Sequence changes in a three-helix minibinder for bacterial inosine-5'-monophosphate dehydrogenase

The target was inosine-5'-monophosphate dehydrogenase from bacteria, and the sequence used may be one domain of it: MYSPAKFASMIGKSVRTLQRWDLEGVFVAHRNQKNRRFYTHDQYLEYLGIKASEDKAKIVVYARVSSANQKQDLQNQIEALEKFCLANGYAVSEWCNEIGSGLNYKRKIFNRILEEIEMGKISKLVIAHKDRFVRFGLNILKALLKLMAVKLL
The starting binder was a minibinder of 90 residues: QDDSEDEEKIKKKIKRAQKIIKKLAKKIKKKAEGGSDDDDIDEIAELFEEAVDLLIELLRRAKKHGINLKKFINMLIRLLKLAEELEEMM

Predicted starting complex, target first:
């Protein structure tokens, strides 16, 4: 059970906004025996689901190679992913790729994709060569994507 | 299901997961700065496995009890970024 002040804090909104949504019938508060507003955790999960459905759901393709001399491998990955998406009828919103590895390399594009997943903006993520996540990353990525209802292809 | 004991166990697991993530960040930073410790790789693998197991269990319990999942999602993202940094060095 959450007070309006607590619930507003949890979703990054004001108490006034919650009152307006309740009055408008858009997001209705529960009432206790003294007719005071309160919110449930189920309503928090509902809000998260509403926010995700209001954002444009994306299908994102991501491919990476370690160095520029692997550009033919990157092109081969892209071509394989294009055939896969055509065969499955996926309307890809964004084609992403990165070249780079090593200690100074930042996965700028992959980190942006992770941020969009956290925000609920992505519905499907297609990754070439999942084996690059074999030792530590794949189980973590699978758990995150399942939690956020993102299909990993 | 469980009573207030389950809530206490959740708090302990959160603290343990945070400690493991902090320890992983330090070990990976040290390795990135040229510290070549062969015995650290096995310890790092064990820490990742423990952190993953803890977070999966925390997510299961949090979902069952209707607890806010955002903190655990952020911890998973942190672990994934650490795993990517390590795997790029290997």
């Amino acid at each position: 059970m959450y007070s309006p002040a607590k619930f507003a804090s949890m979703i990054g909104k004001s108490v006034r906004t919650l009152q307006r949504w309740d009055l408008e019938g858009v997001f209705v508060a529960h009432r206790n025996q003294k007719n005071r507003r309160f919110y449930t955790h189920d309503q928090y999960l509902e809000y998260l689901g509403i926010k995700a459905s209001e954002d444009k759901a994306k299908i994102v393709v991501y491919a990476r190679v370690s160095s520029a001399n692997q550009k033919q491998d990157l092109q081969n990955q892209i071509e394989a992913l294009e055939k896969f998406c055509l065969a499955n009828g996926y309307a890809v919103s964004e084609w992403c790729n990165e070249i780079g590895s090593g200690l100074n390399y930042k996965r700028k594009i992959f980190n942006r994709i992770l941020e969009e997943i956290e925000m609920g903006k992505i519905s499907k993520l297609v990754i070439a060569h999942k084996d690059r996540f074999v030792r530590f990353g794949l189980n973590i990525l699978k758990a995150l994507l399942k939690l956020m209802a993102v299909k990993l292809l | 299901q469980d009573d207030s004991e389950d809530e206490e166990k959740i708090k302990k697991k959160i603290k343990r997961a945070q400690k493991i993530i902090k320890k992983l960040a330090k070990k990976i930073k040290k390795k990135a700065e040229g510290g070549s410790d062969d015995d650290d790789i096995d310890e790092i693998a064990e820490l990742f496995e423990e952190a993953v197991d803890l977070l999966i269990e925390l997510l299961r319990r949090a979902k069952k009890h209707g607890i806010n999942l955002k903190k655990f999602i952020n911890m998973l993202i942190r672990l994934l970024k650490l795993a990517e940094e390590l795997e790029e060095m290997m």
Structures and outcomes alike were computed, not measured: the effect of each sequence change was judged from how favorably a structure prediction model rated the interface.

Should Val52 to Met and Glu88 to Asp be adopted together, the target was predicted to be held more tightly, and both swaps were carried forward. Val52, on the binder's second helix, packed on the target's Ile140, and Met52 did the same. Glu88, on the third helix, paired with the target's Arg64 and touched Ser101; Asp88 kept the acid and paired with both Arg64 and Arg107. The second ion pair probably helped, although the binder also shifted its pose and the swaps were not separated.

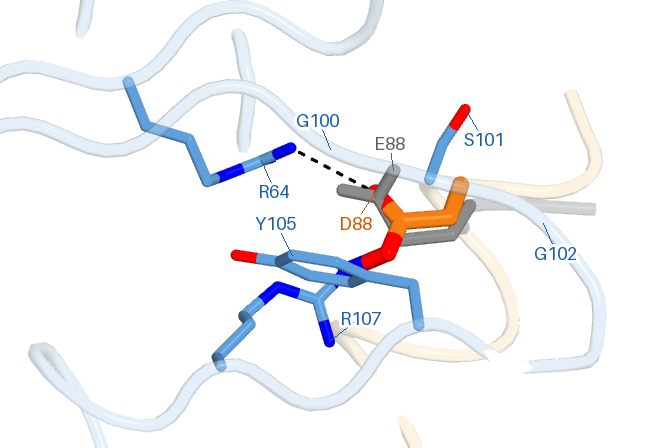
Close-up of Glu88 to Asp, with the old side chain in gray, the new one in orange and target residues including Arg64, Ser101 and Arg107 in blue. Throughout, dashed lines are the polar contacts of just the one model drawn; the text counts only contacts that most of the models share.

By the model's reckoning, the variant with Met52 to Ile, Ala83 to Tyr and Glu87 to Asp was a far weaker binder than the parent sequence, which stayed as it was. In the parent, Met52 lay on the target's Ile140 and Ala83 on Phe136, while the Glu87 side chain hydrogen-bonded to the backbone of Phe133. The model could not place the variant with confidence, so its new contacts cannot be read. One possible reason is the bulk of Tyr83, where a small alanine had met Phe136, but the three swaps came together.

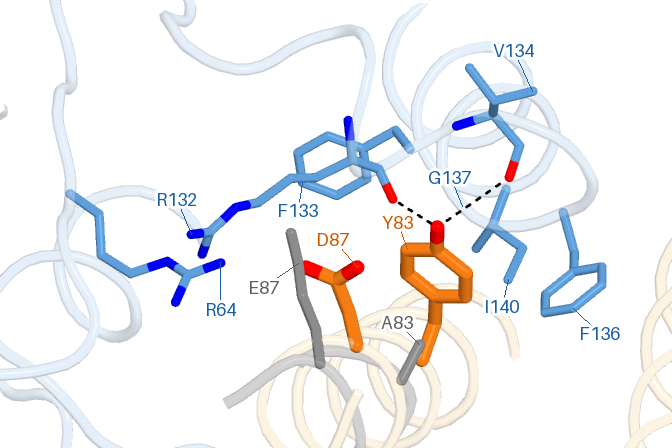
Close-up of Ala83 to Tyr and Glu87 to Asp, with the target's Phe133, Phe136 and Gly137 among the residues drawn.

In terms of binding the target, Ala83 to Gln with Glu84 to Lys presumably made the binder on par with the parent sequence, and neither swap was kept. Gln83 still packed on the target's Phe136. Glu84, also on the third helix, had paired with the target's Arg107; Lys84 gave that up, came near the like charge of Arg64, and hydrogen-bonded through its side chain to the backbone of Phe133. The binder's Ala45 and Phe48 lost Phe136, while its Lys81 gained a salt bridge with the target's Glu115. These gains and losses may have roughly cancelled.

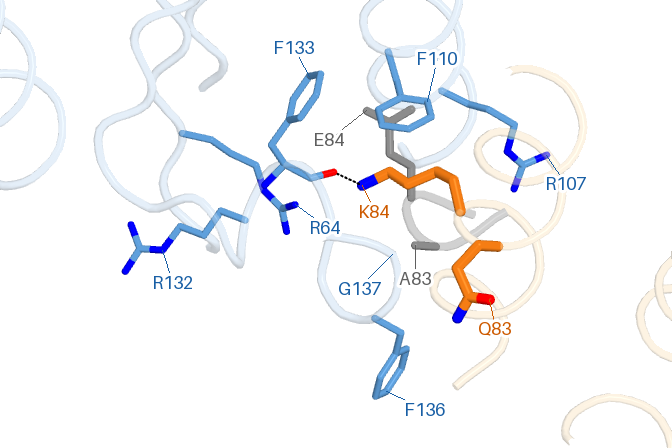
Close-up of Glu84 to Lys and Ala83 to Gln, with the target's Arg64, Arg107, Phe133 and Phe136 among the residues drawn.

Ala45 to Gln, Leu80 to Ile, Glu87 to Asn and Met90 to Gln, made together in the binder, were expected to raise affinity for the target, and all four entered the parent sequence. On the second helix, Gln45 stayed against the target's Phe136, as Ala45 had. On the third, Ile80 kept Phe110, Leu114 and Leu141 and added Ile140 and Leu144, at the cost of Phe133. Asn87 exchanged a side-chain hydrogen bond to the backbone of Phe133 for one to the backbone of Arg132, and packed on Val134. Residue 90, at the chain's end, had no steady contact either way. The contacts do not show which swap mattered.

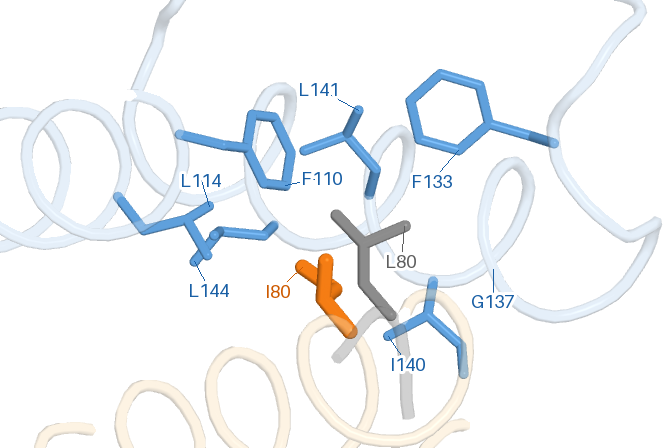
Close-up of Leu80 to Ile, with the target's Phe110, Leu114, Ile140, Leu141 and Leu144 among the residues drawn.

Should Lys9 to Arg and Leu76 to Tyr be adopted, the target was predicted to be held much more weakly, so the parent sequence was unchanged. Lys9, on the first helix, had no steady contact with the target and kept its charge in the swap. Leu76, on the third helix, packed on the target's Ile140 and Leu144. No reliable placement came out for the variant. Suspicion falls on Tyr76, which put a larger, partly polar side chain against a greasy patch.

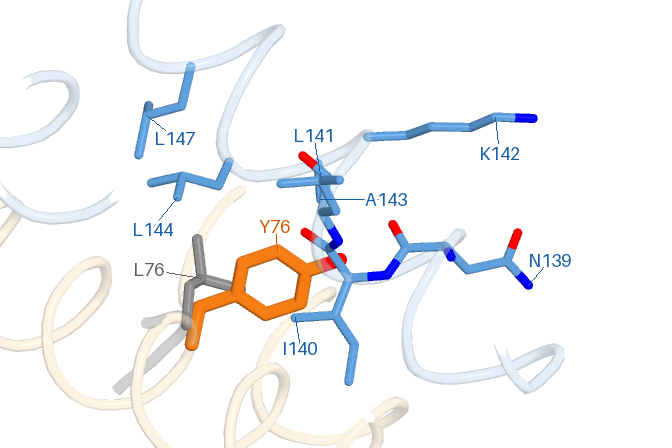
Close-up of Leu76 to Tyr, the variant laid onto the earlier design's pose, with the target's Ile140, Ala143 and Leu144 among the residues drawn.

By the model's reckoning, the variant with Glu49 to Gln and Leu76 to Tyr was a weaker binder than the parent sequence, and it was set aside. Glu49, on the second helix, had a salt bridge with the target's Arg135 and lay on Phe136; Gln49 held neither. Tyr76 kept Ile140, lost Leu144, and touched Leu114 and Leu141, with a side-chain hydrogen bond to the backbone of Gly137. The pose moved and the binder's Ile73 let go of Leu147. Losing the charge at position 49 may have contributed, but Tyr76 arrived with it.

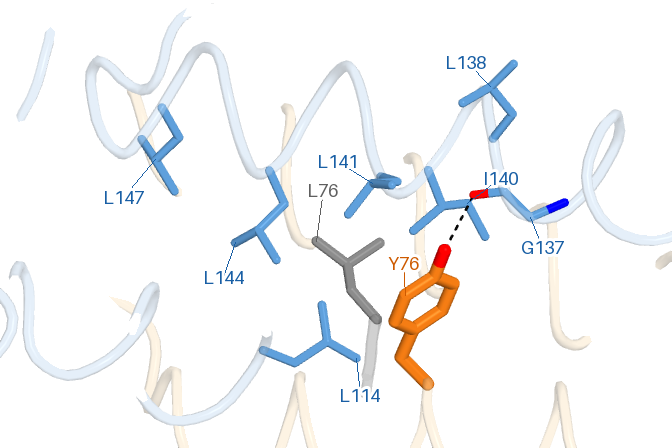
Close-up of Leu76 to Tyr, with the target's Leu114, Gly137, Ile140, Leu141 and Leu144 among the residues drawn.

In terms of binding the target, Leu55 to Tyr with Glu84 to Thr presumably made the binder superior to the parent sequence, and both swaps were carried forward. Leu55, on the second helix, had no steady contact, and Tyr55 only grazed the target's Ile140. Thr84 gave up the salt bridge with Arg107 but still packed on it, along with Phe110 and Val134. Nearby, the binder's Ile56 gained Asn139 and Ile140, and Lys81 gained a salt bridge with Glu115. The salt bridge at position 84 was evidently not essential in this setting; what drove the gain is unclear.

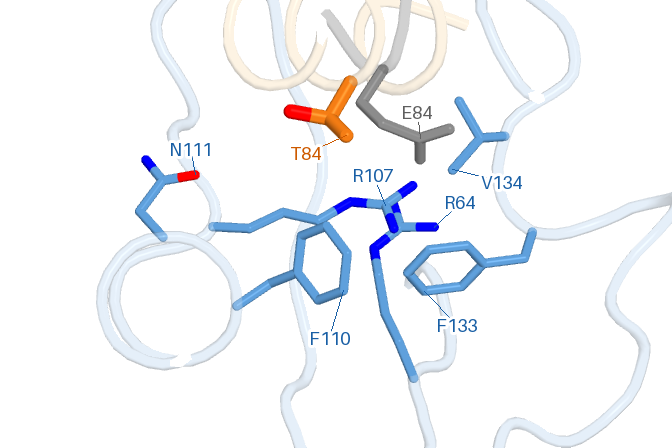
Close-up of Glu84 to Thr, with the target's Arg107, Phe110, Phe133 and Val134 among the residues drawn.

Phe48 to Tyr, Asn74 to Ile, Ile77 to Gly and Ala83 to Glu, combined in the binder, were expected to lower affinity for the target greatly, and none was kept. Phe48, on the second helix, and Ala83, on the third, both packed on the target's Phe136. Also on the third helix, Asn74 lightly touched Glu118, and Ile77 filled a place among Leu114, Glu118 and Leu144. The variant's pose was too uncertain to interpret. Glycine has no side chain to fill that place and a charged Glu83 suits an aromatic neighbor poorly, so either may have done harm.

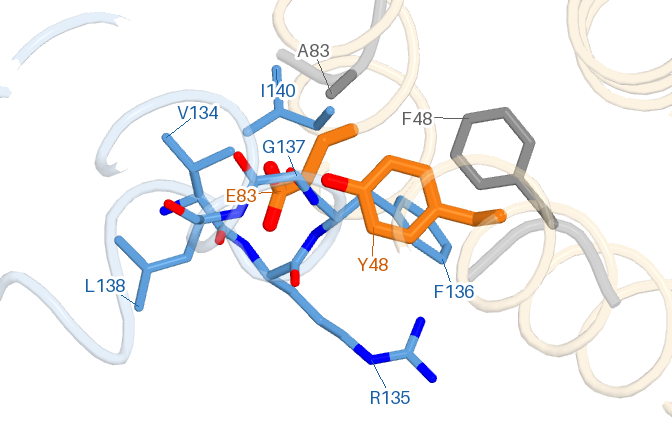
Close-up of Ala83 to Glu and Phe48 to Tyr, the variant laid onto the earlier design's pose, with the target's Phe136 and Ile140 among the residues drawn.

Should Ala17 to Ser, Ala25 to Gly and Glu49 to Gln be adopted, the target was predicted to be held about equally tightly, and the parent sequence stood. Residues 17 and 25, on the first helix, had no steady contact before or after. Glu49 lost its salt bridge with the target's Arg135, and Gln49 only brushed Arg135, Phe136 and Asn139. The model thus seemed to tolerate losing that charge, at least in this company.

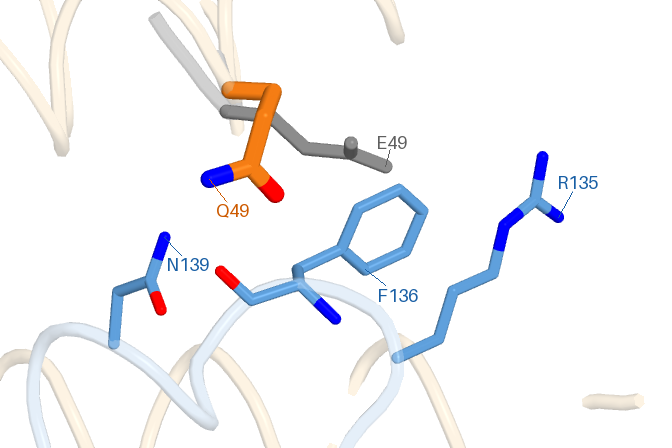
Close-up of Glu49 to Gln, with the target's Arg135, Phe136 and Asn139 drawn.

By the model's reckoning, the variant with Lys31 to Leu and Asn74 to Arg was about as good a binder as the parent sequence, and was not carried forward. Residue 31, on the first helix, had no steady contact in either form. Arg74 turned Asn74's faint touch on the target's Glu118 into a salt bridge, as opposite charges allow. Against that, the binder's Glu49 lost its packing on Phe136 and Ile56 lost Asn139 and Ile140, which may explain why no net gain appeared.

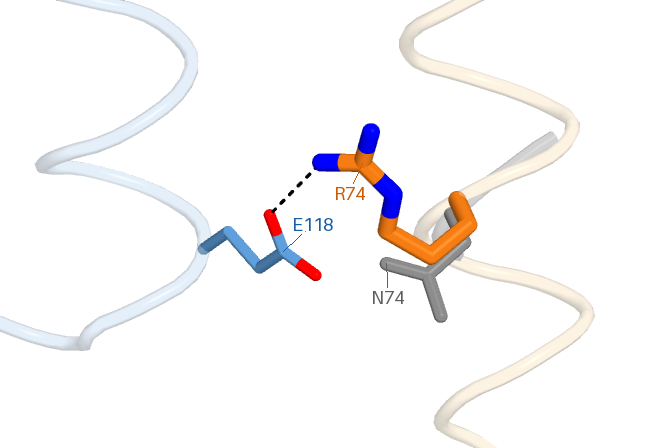
Close-up of Asn74 to Arg, with the target's Glu118 drawn.

In terms of binding the target, Glu49 to Gln with Leu76 to Tyr, now tried alongside Tyr55 and Thr84, presumably made the binder far inferior to the parent sequence, which was retained. Gln49 again lost the salt bridge with the target's Arg135, keeping light touches on Phe136, Gly137 and Ile140. Tyr76 held on to Ile140 and Leu144 and added a side-chain hydrogen bond to the backbone of Ile140. The contacts at position 76 therefore looked sound, and they do not account for so large a drop.

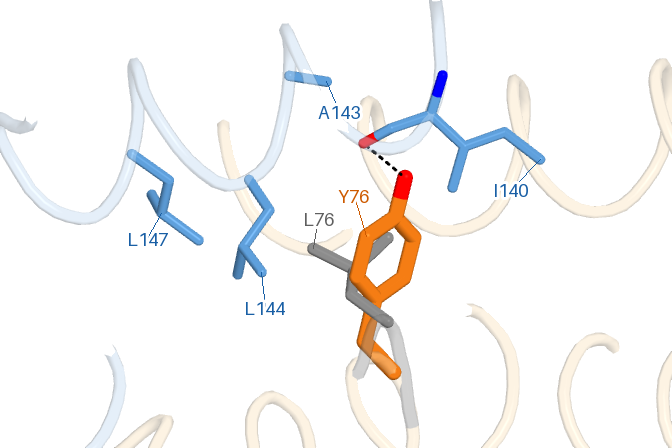
Close-up of Leu76 to Tyr, with the target's Ile140, Ala143, Leu144 and Leu147 drawn.

Glu49 to Gln, Lys63 to Ser, Leu69 to Met and Ile77 to Gln, made together in the binder, were expected to lower affinity for the target greatly, and all were dropped. Besides Glu49's salt bridge with Arg135, the parent had Lys63, on the second helix, against the target's Tyr44; Leu69, in the loop before the third helix, against Leu147; and Ile77 among Leu114, Glu118 and Leu144. The model settled on no trustworthy arrangement for the variant. Polar Gln77 in a largely greasy site is a plausible culprit, though not an isolated one.

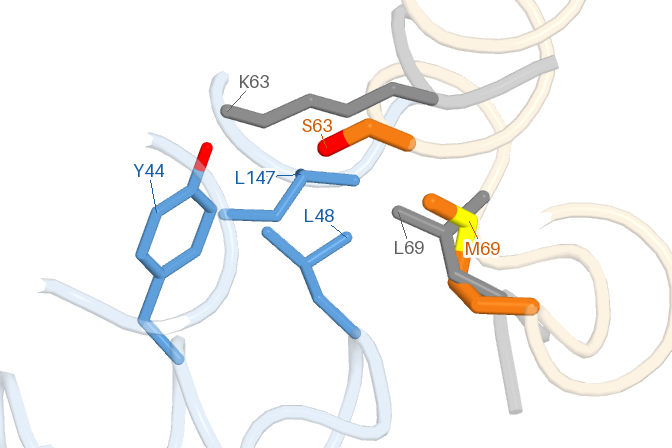
Close-up of Lys63 to Ser and Leu69 to Met, the variant laid onto the earlier design's pose, with the target's Tyr44, Leu48 and Leu147 drawn.

Should Glu49 to Gln, Met75 to Gln and Glu85 to Met be adopted, the target was predicted to be held more weakly, and the parent sequence remained. Gln49 had no steady contact, and residue 75, on the third helix, had none before or after. Glu85, on the same helix, had packed on the target's Lys106; Met85 merely skimmed Tyr105. Removing an acid beside a lysine may have cost something, but the binder's Ile56 and Ala83 also lost contacts.

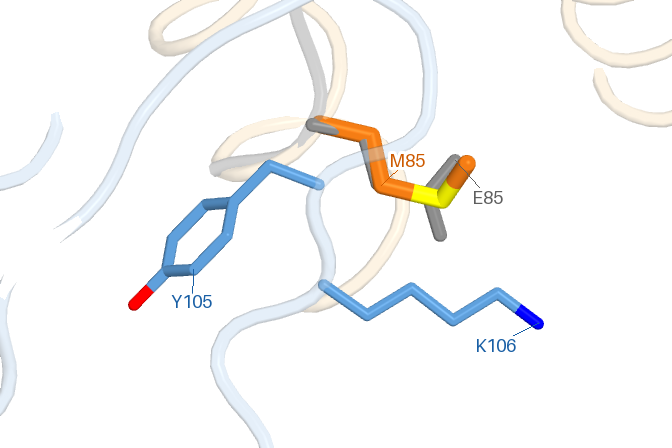
Close-up of Glu85 to Met, with the target's Tyr105 and Lys106 drawn.

By the model's reckoning, the variant with Lys63 to Gln and Leu76 to Tyr was a weaker binder than the parent sequence, so neither swap was kept. Gln63 lost Lys63's contact with the target's Tyr44. Tyr76 kept Ile140 and Leu144 and reached Ala143 and Leu147 as well, yet the binder's Asn87 lost its side-chain hydrogen bond to the backbone of Arg135. More contact from Tyr76 did not bring a better prediction; its polar hydroxyl in greasy surroundings may be part of the reason.

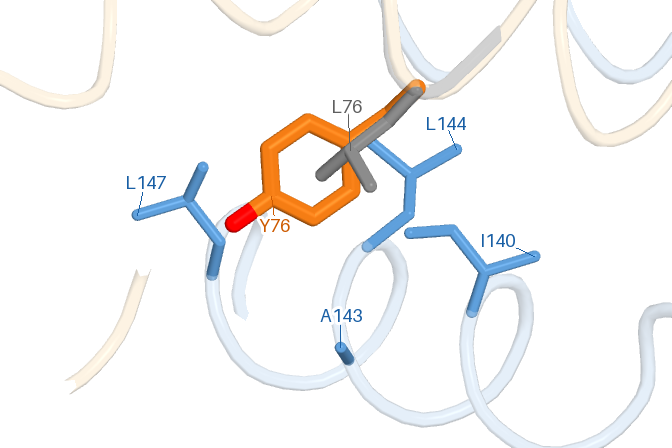
Close-up of Leu76 to Tyr, with the target's Ile140, Ala143, Leu144 and Leu147 drawn.

In terms of binding the target, Ala83 to Ile with Thr84 to Tyr presumably made the binder on par with the parent sequence, and the pair was not adopted. Ile83 still packed on the target's Phe136. Tyr84 kept Arg107 and Phe110, exchanged Val134 for Phe133 and Gly137, and hydrogen-bonded through its side chain to the backbone of Leu138. Elsewhere the binder's Gln45 lost Phe136 and Leu76 lost Ile140, which may have offset the new contacts.

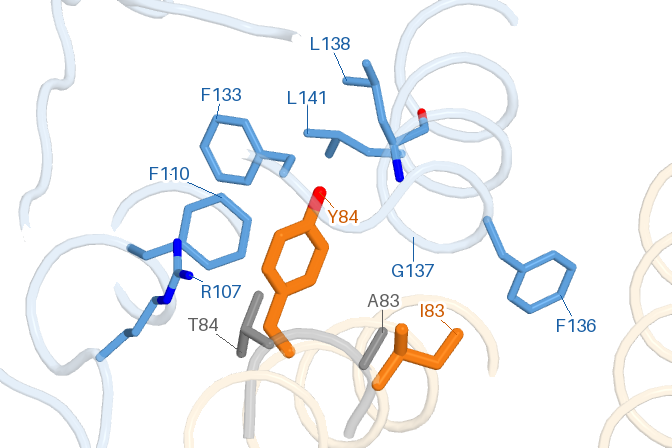
Close-up of Thr84 to Tyr and Ala83 to Ile, with the target's Arg107, Phe110, Phe133, Phe136 and Leu138 among the residues drawn.

Glu49 to Gln, Leu76 to Tyr and Ile77 to Val, combined in the binder, were expected to lower affinity for the target, and the parent sequence was left alone. Gln49 traded the salt bridge with Arg135 for packing on the target's Ile140. Tyr76 kept Ile140 and Leu144, and Val77, though smaller, kept all three of Ile77's partners: Leu114, Glu118 and Leu144. The binder's Ile80 lost Leu141. The lost charge pair may have mattered, but the contacts do not single out one swap.

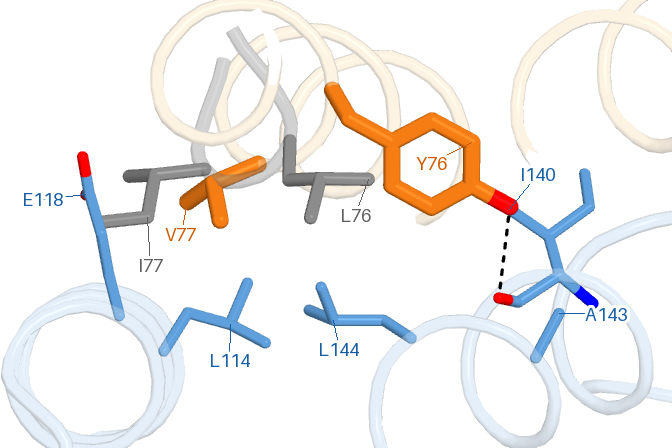
Close-up of Leu76 to Tyr and Ile77 to Val, the old binder laid onto the new pose, with the target's Leu114, Glu118, Ile140, Ala143 and Leu144 drawn.

Should Lys64 to Arg, Ile77 to Leu, Lys81 to Leu and Asp88 to Phe be adopted, the target was predicted to be held far more weakly, and all four were rejected. Lys64, on the second helix, touched nothing steadily. On the third, Ile77 packed as before, Lys81 paired with the target's Glu115, and Asp88 paired with Arg64 and Arg107. The variant's placement was too doubtful to read. Phe88 and Leu81 could form none of those ion pairs, which probably hurt.

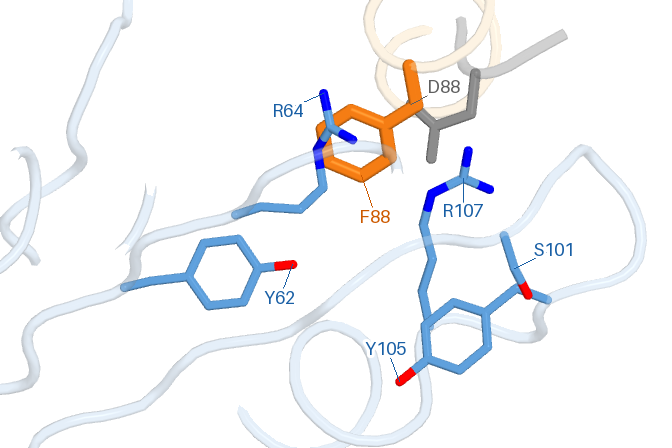
Close-up of Asp88 to Phe, with the target's Arg64, Tyr105 and Arg107 among the residues drawn.

By the model's reckoning, the variant with Leu69 to Ile, Asn74 to Arg and Ile80 to Leu was a stronger binder than the parent sequence, and all three swaps were taken up. Ile69 touched the target's Leu147 more lightly than Leu69 had. Arg74 formed a salt bridge with Glu118. Leu80 gave up Leu144 but regained Phe110 and added Gly137, keeping Leu114, Ile140 and Leu141. The pose shifted, bringing the binder's Ala25 and Ile28 onto Phe136 and pairing its Asp42 with Arg135. The wider contact may explain the gain, which cannot be assigned to one swap.

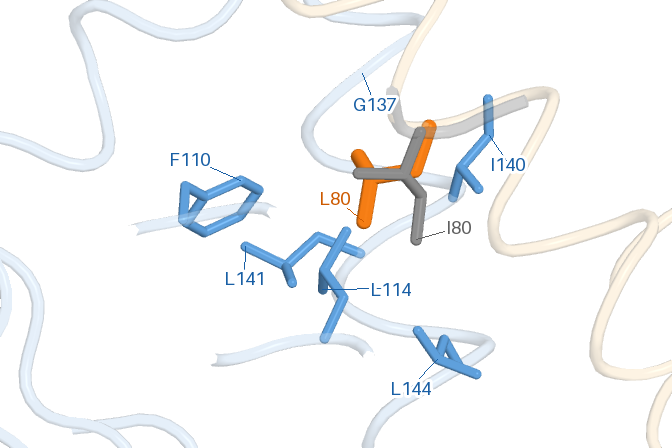
Close-up of Ile80 to Leu, with the target's Phe110, Leu114, Gly137, Ile140, Leu141 and Leu144 drawn.

This last variant was the best design overall, predicted to bind far more strongly than the starting one: QDDSEDEEKIKKKIKRAQKIIKKLAKKIKKKAEGGSDDDDIDEIQELFEEAMDLYIELLRRAKKHGINIKKFIRMLIRLLKLATELNDMQ

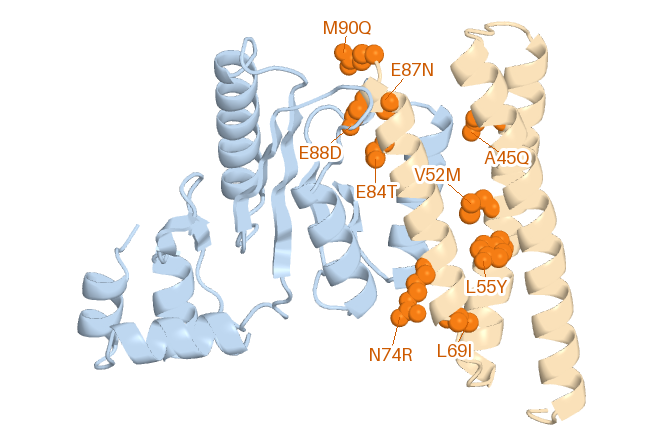
The whole final complex, with the target in pale blue, the binder in pale orange and the side chains that differ from the start as orange spheres.

Taken together, the predictions favored a binder that set greasy side chains against the target's Phe110, Leu114, Phe136, Ile140, Leu144 and Leu147, and charges at the rim. On the third helix, Leu76, Ile77 and Leu80 carried the greasy core. Tyrosine at 76 appeared only in sets that fell, whatever its contacts, and every set that changed Ile77 fell too, though always with other swaps. At 80, both leucine and isoleucine featured in improved sets. Position 83, facing Phe136, is best kept small: glutamine and isoleucine were tolerated, while tyrosine and glutamate came in sets that failed badly.

At the rim, an acid at 88 suited the target's Arg64 and Arg107, and an arginine at 74 suited Glu118, although the latter gave no gain in one of its two sets. Glu85 beside Lys106 and Glu49 beside Arg135 seem worth keeping, but glutamine at 49 was once harmless. Position 84 was lenient, with threonine in the best design. The predictions thus favor avoiding polar or oversized side chains in the greasy core and avoiding the loss of acids that face the target's arginines, with the caution that no swap was ever tested alone.